# Editing a nanobody against a PadR regulator domain

The target is the transcription regulator PadR N-terminal domain-containing protein from Candidatus Aminicenantes bacterium.

Target sequence: MRREMTYLSRIEEILLLAIWKLKENAYGIAIRRQVEKDTGISWLSEAIYAPLSRLKDKGYVTSIKAQRSTEKGGRPRIYYQLSPSGLGKLASLQKVNQSLWEGVPDLKKAAENG

Starting nanobody, numbered sequentially along its chain: QVQLQESGGGLVQAGESLRLSCAASGGISSNYAMGWFRQAPGKEREFVASIYWSYGTTYAMDFVKGRFTISRDNSKNTLYLQMNSLKPEDTAVYYCAAGKVVGDLNDAEKYNYWGQGTQVTVSS

A model of the two together, with the target as the first chain:
Amino acid sequence: MRREMTYLSRIEEILLLAIWKLKENAYGIAIRRQVEKDTGISWLSEAIYAPLSRLKDKGYVTSIKAQRSTEKGGRPRIYYQLSPSGLGKLASLQKVNQSLWEGVPDLKKAAENG
Amino acid sequence: QVQLQESGGGLVQAGESLRLSCAASGGISSNYAMGWFRQAPGKEREFVASIYWSYGTTYAMDFVKGRFTISRDNSKNTLYLQMNSLKPEDTAVYYCAAGKVVGDLNDAEKYNYWGQGTQVTVSS
Repeated sequence: MRREMTYLSRIEEILLLAIWKLKENAYGIAIRRQVEKDTGISWLSEAIYAPLSRLKDKGYVTSIKAQRSTEKGGRPRIYYQLSPSGLGKLASLQKVNQSLWEGVPDLKKAAENG
Repeated sequence: QVQLQESGGGLVQAGESLRLSCAASGGISSNYAMGWFRQAPGKEREFVASIYWSYGTTYAMDFVKGRFTISRDNSKNTLYLQMNSLKPEDTAVYYCAAGKVVGDLNDAEKYNYWGQGTQVTVSS
């Protein structure tokens, strides 16, 4: 079996990881909070939701529009899930990342001793 | 070439429980989502809950959260829907569905295989 290499942007990879970590709780605000926690960077909404839409178009995520069960009639949450293809892609990238870091020492220690 | 057969429907009283089963034959791809939809008379088919076959993460609509639980048994190729605290508004034909879903997991048009349905009737 042979597949054309499909690159994910850095934010797309980060989003797949965030969705994986959140499991069934991966809705918009939770994903944004998880990305900010994982990266230490505050992200604009467009920087989160546009790549989510592209991942959905690529078949790496699916979504469910769930209505909030509140008397206030709040805005429905959209939940995101990794598809099997998305999980497979993330696993492939994990292996690539491990290979890329092979042989690289603790860079903080290298800089301190340097 | 997946064939789906639901069972476990019936007539129950409000507040009671019922467990639906969906036996799959012909092999389910690891890429497939499997789920339950329901259709009450005169209404459109609506999504109830789904699970990805390969890793077991479940997704359910808010109107059934806390009452319905979807699960699977890979060794028997069987999907389950445990329905607790049943209400008259849960009365419907329940359909098992499977497919490689792209886009929205609650979109019935994305599911390629369907069972014939099992009737659930909840009397007050």

Every structure and binding outcome here comes from prediction rather than experiment.

## 1. Candidate G103R, D104E

Problem: Compared with the starting design, does the G103R, D104E version have improved predicted binding?

Solution: No, predicted binding declines sharply. In the binder's CDR3, G103 makes a backbone hydrogen bond with target S63, while D104 forms a salt bridge with target K56 and hydrogen-bonds to S63. The candidate has no reliable placement. Glutamate keeps the charge but reaches farther, and arginine may crowd a spot suited to glycine. The starting design remains the running best.

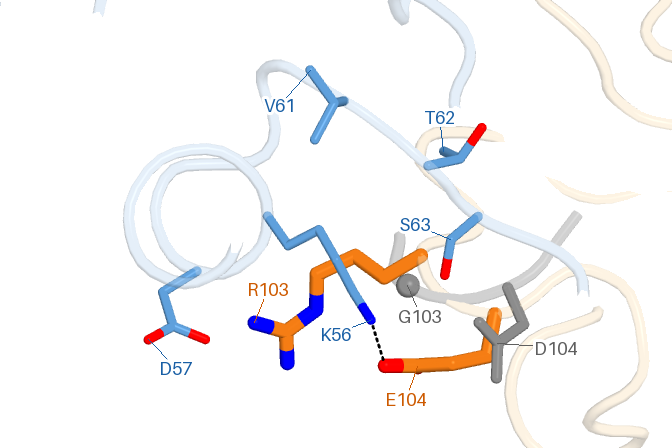
G103R and D104E near target K56 and S63, with old side chains gray, new ones orange and target residues blue. These views use one predicted model apiece and draw its polar contacts as dashes; some don't hold up in repeat predictions, and the text doesn't count them.

## 2. Candidate Y52Q, Y55T, D104T, N106D

Problem: What is the predicted binding outcome of Y52Q, Y55T, D104T and N106D?

Solution: A large reduction, with no convincing complex. In CDR2, Y52 hydrogen-bonds to target T62 and rests on S83 and P84, while Y55 bonds to the backbone of target L82 and covers P84 and L87. Both rings go, as does the charge facing target K56, and the binder residue touching target I64 changes. Blame cannot be divided, and all four edits are dropped.

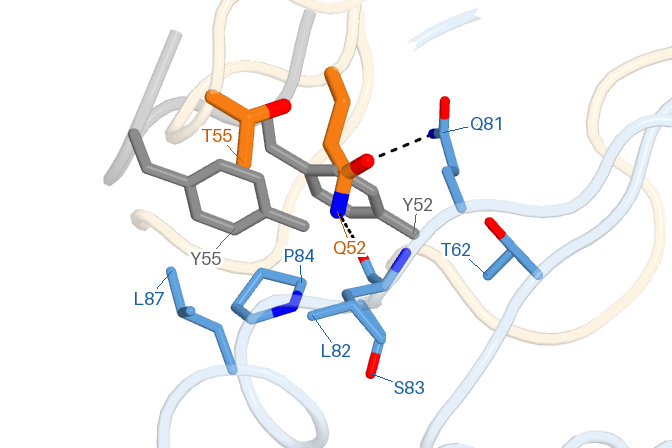
Y52Q and Y55T beside target T62, L82, P84 and L87.

## 3. Candidate T57K, L105N

Problem: Would the binder be expected to bind better or worse after T57K and L105N?

Solution: Much worse, apparently. Binder T57 has no persistent contact, whereas L105 lies against target I64 and Q81 and pairs its backbone with S63. The candidate cannot be placed with confidence. Asparagine could in principle keep that backbone bond, so the old contacts leave the cause open. Neither edit is kept.

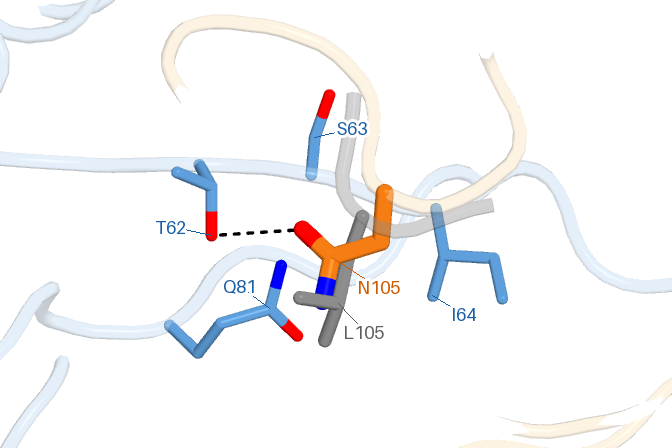
L105N near target S63, I64 and Q81.

## 4. Candidate Y52N, V102Q

Problem: Predict the consequence of Y52N and V102Q for target engagement.

Solution: Probably far weaker engagement, with no dependable binding arrangement. Binder V102 only grazes target K56 and G59, so suspicion falls on Y52. Asparagine can hydrogen-bond, but it lacks a ring's broad face for covering target S83 and P84. The running best stands.

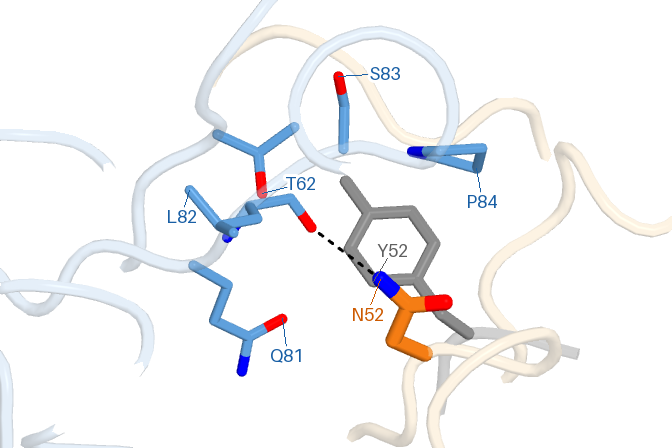
Y52N beside target T62, S83 and P84.

## 5. Candidate S30L, Y52Q

Problem: Do S30L and Y52Q make this a weaker binder in the prediction?

Solution: Yes, much weaker, and its position on the target is uncertain. S30 in CDR1 merely brushes target P84. Glutamine at binder position 52 is longer than asparagine, yet it too may be a poor substitute for a flat ring. Both edits are discarded.

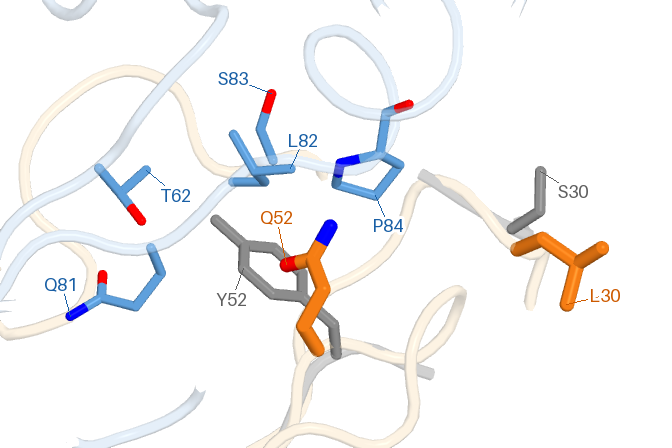
Y52Q and S30L, overlaid on the earlier design's pose, near target T62, S83 and P84.

## 6. Candidate S30A, Y52T

Problem: Does the S30A, Y52T variant gain or lose predicted affinity compared with the running best?

Solution: It loses predicted affinity heavily, and no trustworthy complex emerges. Alanine is a mild change at the binder's marginal S30. Threonine retains a hydroxyl but probably cannot span target T62, S83 and P84 as Y52 does, which again suggests that the ring matters. Neither edit carries forward.

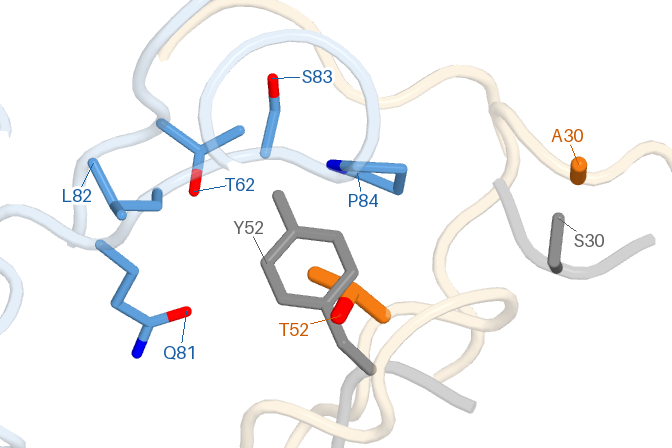
Y52T and S30A near target T62, S83 and P84.

## 7. Candidate Y55T, N106D

Problem: Against the running best, does the Y55T, N106D version show improved predicted binding?

Solution: No, predicted binding falls steeply, leaving no credible placement. Threonine is probably too short to replace Y55's bond to the target L82 backbone or its cover over P84 and L87. Aspartate keeps the shape of N106, which touches target I64, so the lost tyrosine is the likelier cause. The pair is set aside.

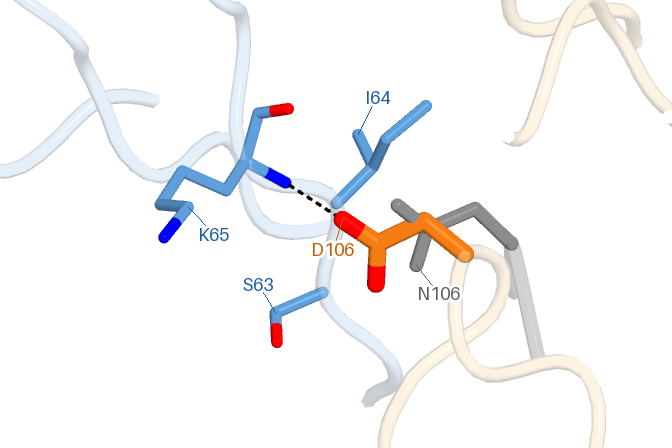
N106D beside target S63, I64 and K65.

## 8. Candidate L105V, N106L

Problem: What binding outcome is computed for L105V and N106L?

Solution: A large reduction, without a reliable complex. Both original residues touch target I64, yet extra hydrophobicity brings no reward. Valine branches close to the backbone and may disturb the binder's pairing with target S63, while leucine removes a polar group at binder position 106. The running best is unchanged.

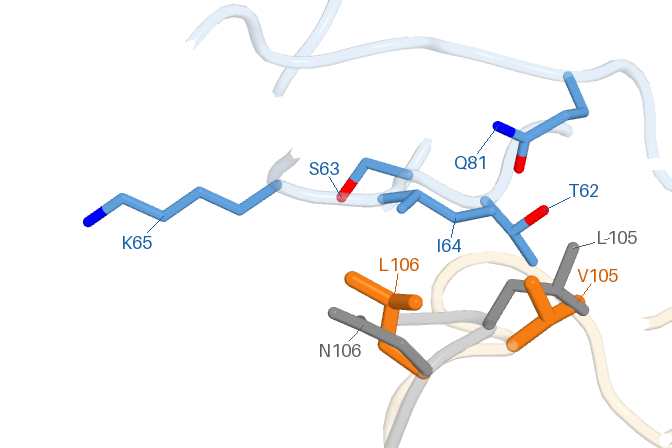
L105V and N106L, overlaid on the earlier design's pose, near target S63, I64 and K65.

## 9. Candidate V102W, L105S

Problem: Should the binder bind better or worse after V102W and L105S?

Solution: Much worse, by prediction, and no clear binding mode appears. Tryptophan adds great bulk where binder V102 just skims target K56 and G59. Serine gives up L105's hydrophobic contact with target I64, though it could still pair through its backbone. This candidate cannot separate those effects, and it is dropped.

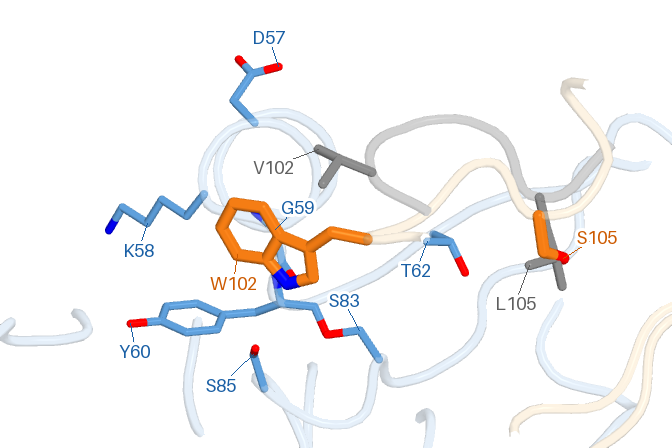
V102W and L105S, overlaid on the earlier design's pose, near target K58, G59 and T62.

## 10. Candidate Y52W, Y59L

Problem: Predict how Y52W and Y59L affect target engagement.

Solution: Probably stronger engagement. Binder W52 trades tyrosine's hydrogen bond to target T62 for one to Q81, and spreads across T62, Q81, S83 and P84. Binder L59 retains target I64 and Q81 and adds E24 and Y79. Elsewhere, binder T57 meets target W20, and framework E46 forms a salt bridge with target R68, although binder R38 brings a like charge nearby. Broader packing plausibly explains the gain, and both edits enter the running best.

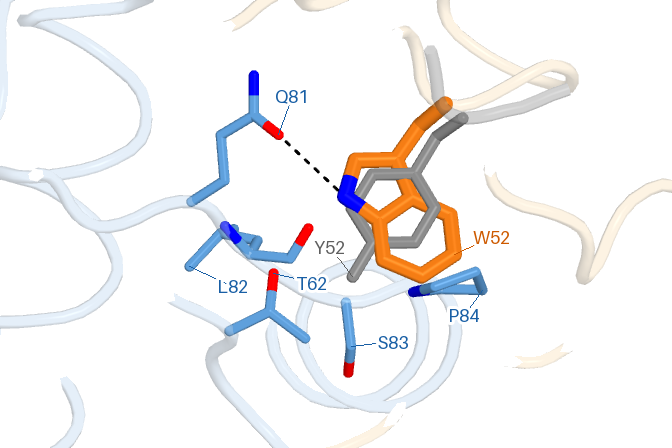
Y52W against target T62, Q81, S83 and P84.

## 11. Candidate T57S, V102K

Problem: Do T57S and V102K make this a weaker binder in the model?

Solution: No, a stronger one. Binder T57 touches target W20 and hydrogen-bonds to Q81, whereas S57 bonds to Q81 through both side chain and backbone. Losing the methyl group may let the loop settle closer. Binder K102 lies against target G59, where valine only skimmed T62, while binder L59 loses touch with target E24. Both edits join the running best, sharing the credit.

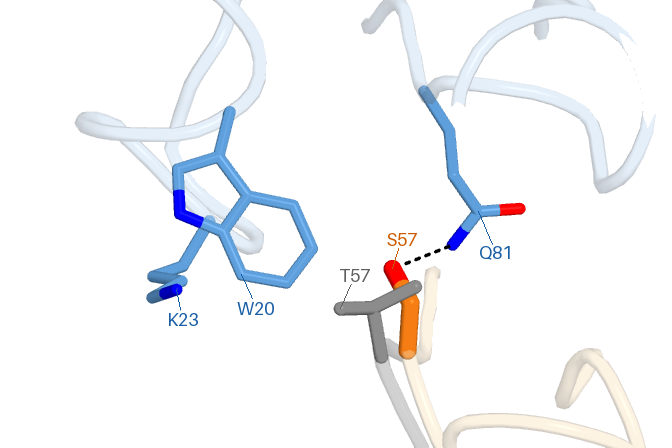
T57S near target W20, K23 and Q81.

## 12. Candidate S54D, L59I

Problem: Is the S54D, L59I variant expected to gain or lose affinity relative to the running best?

Solution: It loses predicted affinity. Binder I59 touches the same target residues as leucine: I64, Y79 and Q81. Binder S54 only grazes target P84, and D54 has no lasting contact. These small differences do not explain the decline, and neither edit is kept.

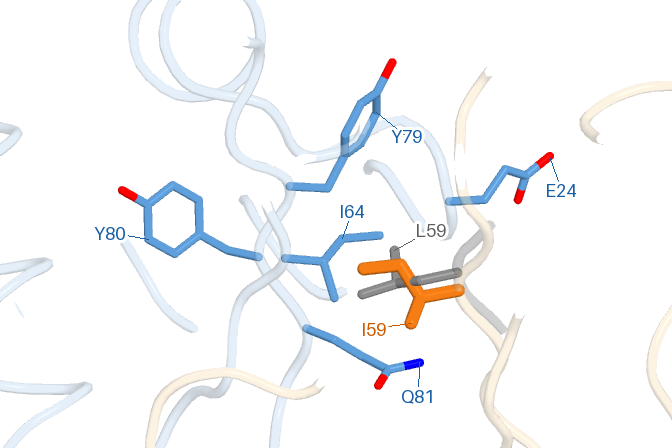
L59I beside target I64, Y79 and Q81.

## 13. Candidate D104P, L105T

Problem: Compared with the running best, does D104P with L105T improve predicted binding?

Solution: No, predicted binding declines severely, and the complex is unresolved. Proline removes D104's salt bridge to target K56 and its hydrogen bond to S63, and constrains the loop. Next door, branched threonine replaces a leucine that touches target T62 and I64. Either could upset CDR3's backbone pairing with the target, and both are dropped.

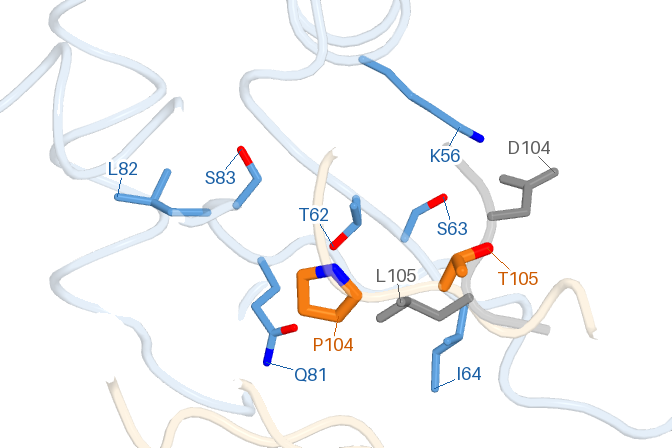
L105T and D104P, overlaid on the earlier design's pose, near target K56, S63 and I64.

## 14. Candidate G103S, L105I

Problem: What is the modelled binding outcome of G103S and L105I?

Solution: A large reduction, with no secure placement. Both binder positions make backbone hydrogen bonds with target S63. Glycine can adopt angles that serine disfavors, and isoleucine moves leucine's branch nearer the main chain, so even these modest edits may distort the pairing. The running best holds.

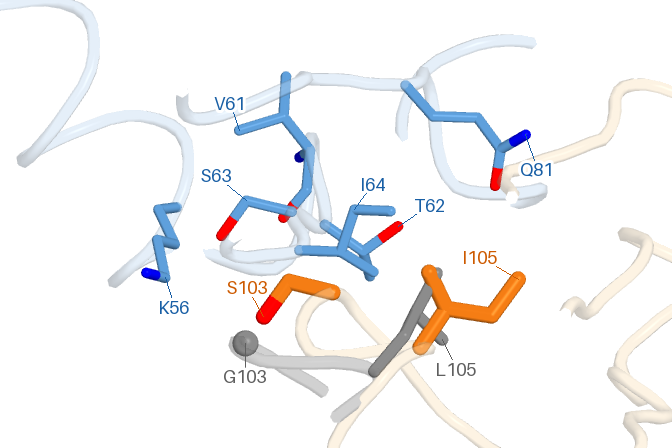
L105I and G103S, overlaid on the earlier design's pose, near target T62, S63 and I64.

## 15. Candidate S54A, Y55S, G103F, N106V

Problem: Is binding expected to be better or worse after S54A, Y55S, G103F and N106V?

Solution: Far worse, apparently, with no believable complex. Binder S54 is peripheral, but Y55 now touches target W20 and L87 and bonds to the L82 backbone. Phenylalanine may crowd the binder's approach to target S63, and valine lacks a polar side chain to maintain N106's hydrogen bond to the target K65 backbone. No single cause is isolated, and all four edits are discarded.

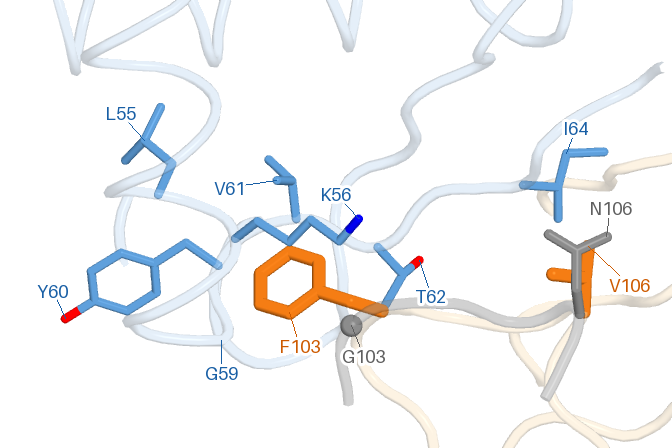
G103F and N106V, overlaid on the earlier design's pose, near target K56, T62 and I64.

## 16. Candidate S57F, D104Y

Problem: Predict what S57F and D104Y do to target engagement.

Solution: Probably much weaker engagement, and the binder finds no settled position. Phenylalanine lacks the hydroxyl that S57 offers target Q81, and tyrosine cannot replace D104's salt bridge with target K56. Both sites seem to prefer compact polar groups to large rings, so far as a paired change can tell. Neither edit is retained.

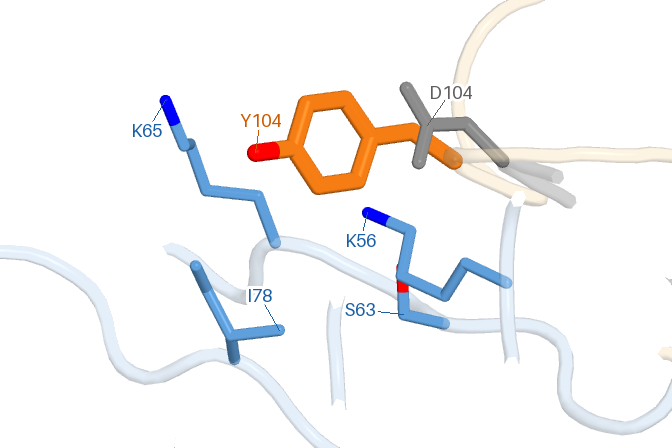
D104Y near target K56, S63 and K65.

## 17. Candidate N31D, T58S, L105S, N106D

Problem: Are N31D, T58S, L105S and N106D predicted to make this a weaker binder?

Solution: No, a stronger one, and all four enter the running best. Binder S105 gives up leucine's contact with target T62 and I64, but keeps the backbone pairing with S63 and adds a side-chain hydrogen bond to that residue's backbone. D106 preserves asparagine's contacts with target I64 and the K65 backbone. D31 loosens against target P84, S58 stays marginal like the threonine it replaces, and binder L59 regains target E24.

The new hydrogen bond may help, though no edit is isolated. L105S and N106D both appeared in candidates that fared badly, so their companion edits or the earlier background probably mattered there.

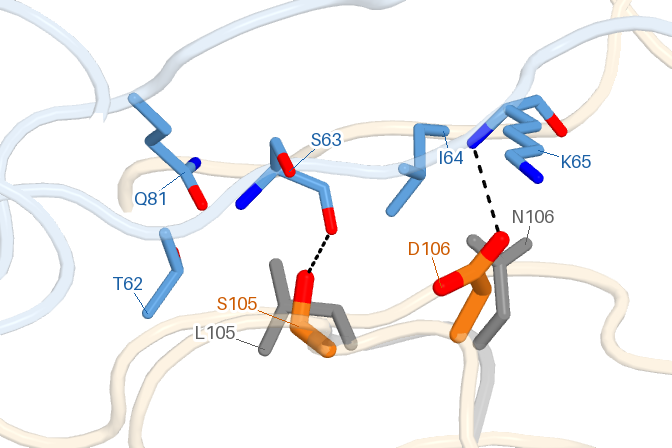
L105S and N106D beside target S63, I64 and K65.

## 18. Candidate W52Y, Y55M, V101R, D106M

Problem: Does the W52Y, Y55M, V101R, D106M variant gain or lose computed affinity against the running best?

Solution: It loses a great deal of computed affinity, though it still docks. Binder Y52 bonds to target T62 but gives up tryptophan's hydrogen bonds to Q81 and the L82 backbone. M55 and M106 make close contacts, yet lose the bonds to the target L82 and K65 backbones respectively. R101 has no stable contact where valine grazed target T62, and binder S57 lets go of target Q81. Packing alone apparently cannot replace this polar network, and the edits are dropped.

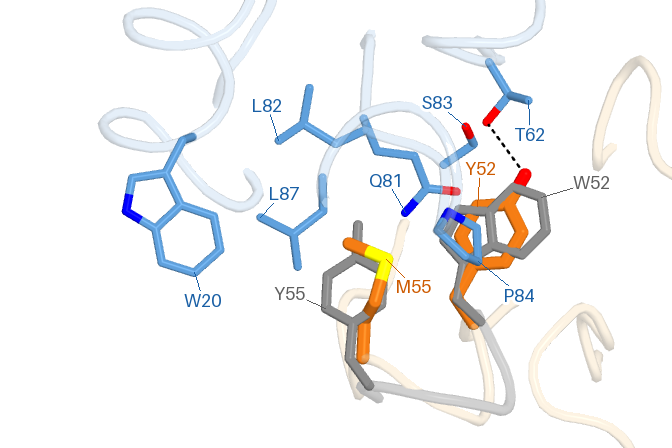
W52Y and Y55M near target T62, Q81, L82, P84 and L87.

## 19. Candidate L59Q, D106S

Problem: Compared with the running best, does the L59Q, D106S version have improved predicted binding?

Solution: No, predicted binding declines. Binder Q59 keeps target I64 and Q81 and bonds to the Y79 backbone, but loses leucine's packing with E24 and Y79. S106 still touches target I64 without bonding to K65. Binder S105 swaps its side-chain bond from target S63 to T62, and binder D104 loses its salt bridge with target K56. The new bonds seem not to repay these losses, and neither edit is kept.

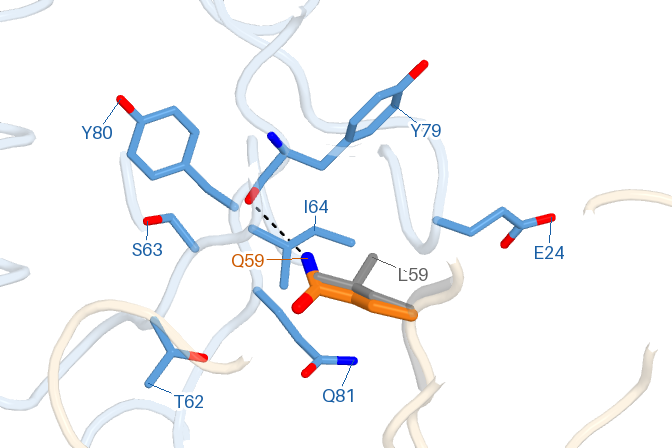
L59Q beside target E24, I64, Y79 and Q81.

## What this target wants from a binder

The overall best is candidate 17, carrying N31D, Y52W, T57S, T58S, Y59L, V102K, L105S and N106D. It is predicted to bind far better than the start, with a confidently modelled interface.

Final sequence: QVQLQESGGGLVQAGESLRLSCAASGGISSDYAMGWFRQAPGKEREFVASIWWSYGSSLAMDFVKGRFTISRDNSKNTLYLQMNSLKPEDTAVYYCAAGKVKGDSDDAEKYNYWGQGTQVTVSS

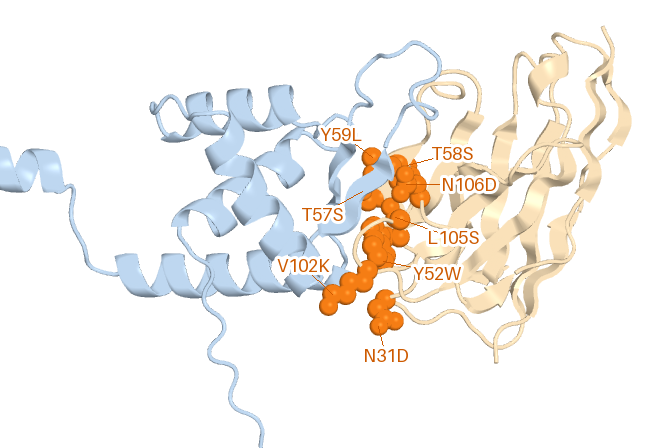
The final complex, with the target pale blue, the binder pale orange and side chains that differ from the start as orange spheres.

Because edits always came in groups, preferences at single positions are inferences. In CDR2, the predictions favor tryptophan at 52 and tyrosine at 55, rings that cover the target around P84 while hydrogen-bonding to its L82 backbone. They also favor a small serine at 57 for target Q81, and leucine at 59 against target I64 and Y79.

In CDR3, they favor glycine at 103 and serine at 105 for backbone pairing with target S63, aspartate at 104 for target K56, and aspartate or asparagine at 106 for the target K65 backbone. Lysine suits binder position 102 beside target G59. The framework contributes too, with F47 on target I64, E46 paired with target R68, and M61, D62 and F63 along target A66 to R68.

The predictions argue against removing the rings at binder positions 52 and 55, adding a side chain at 103, replacing D104, placing valine, isoleucine or threonine at 105, or trading the polar groups at 57 and 106 for hydrophobic bulk.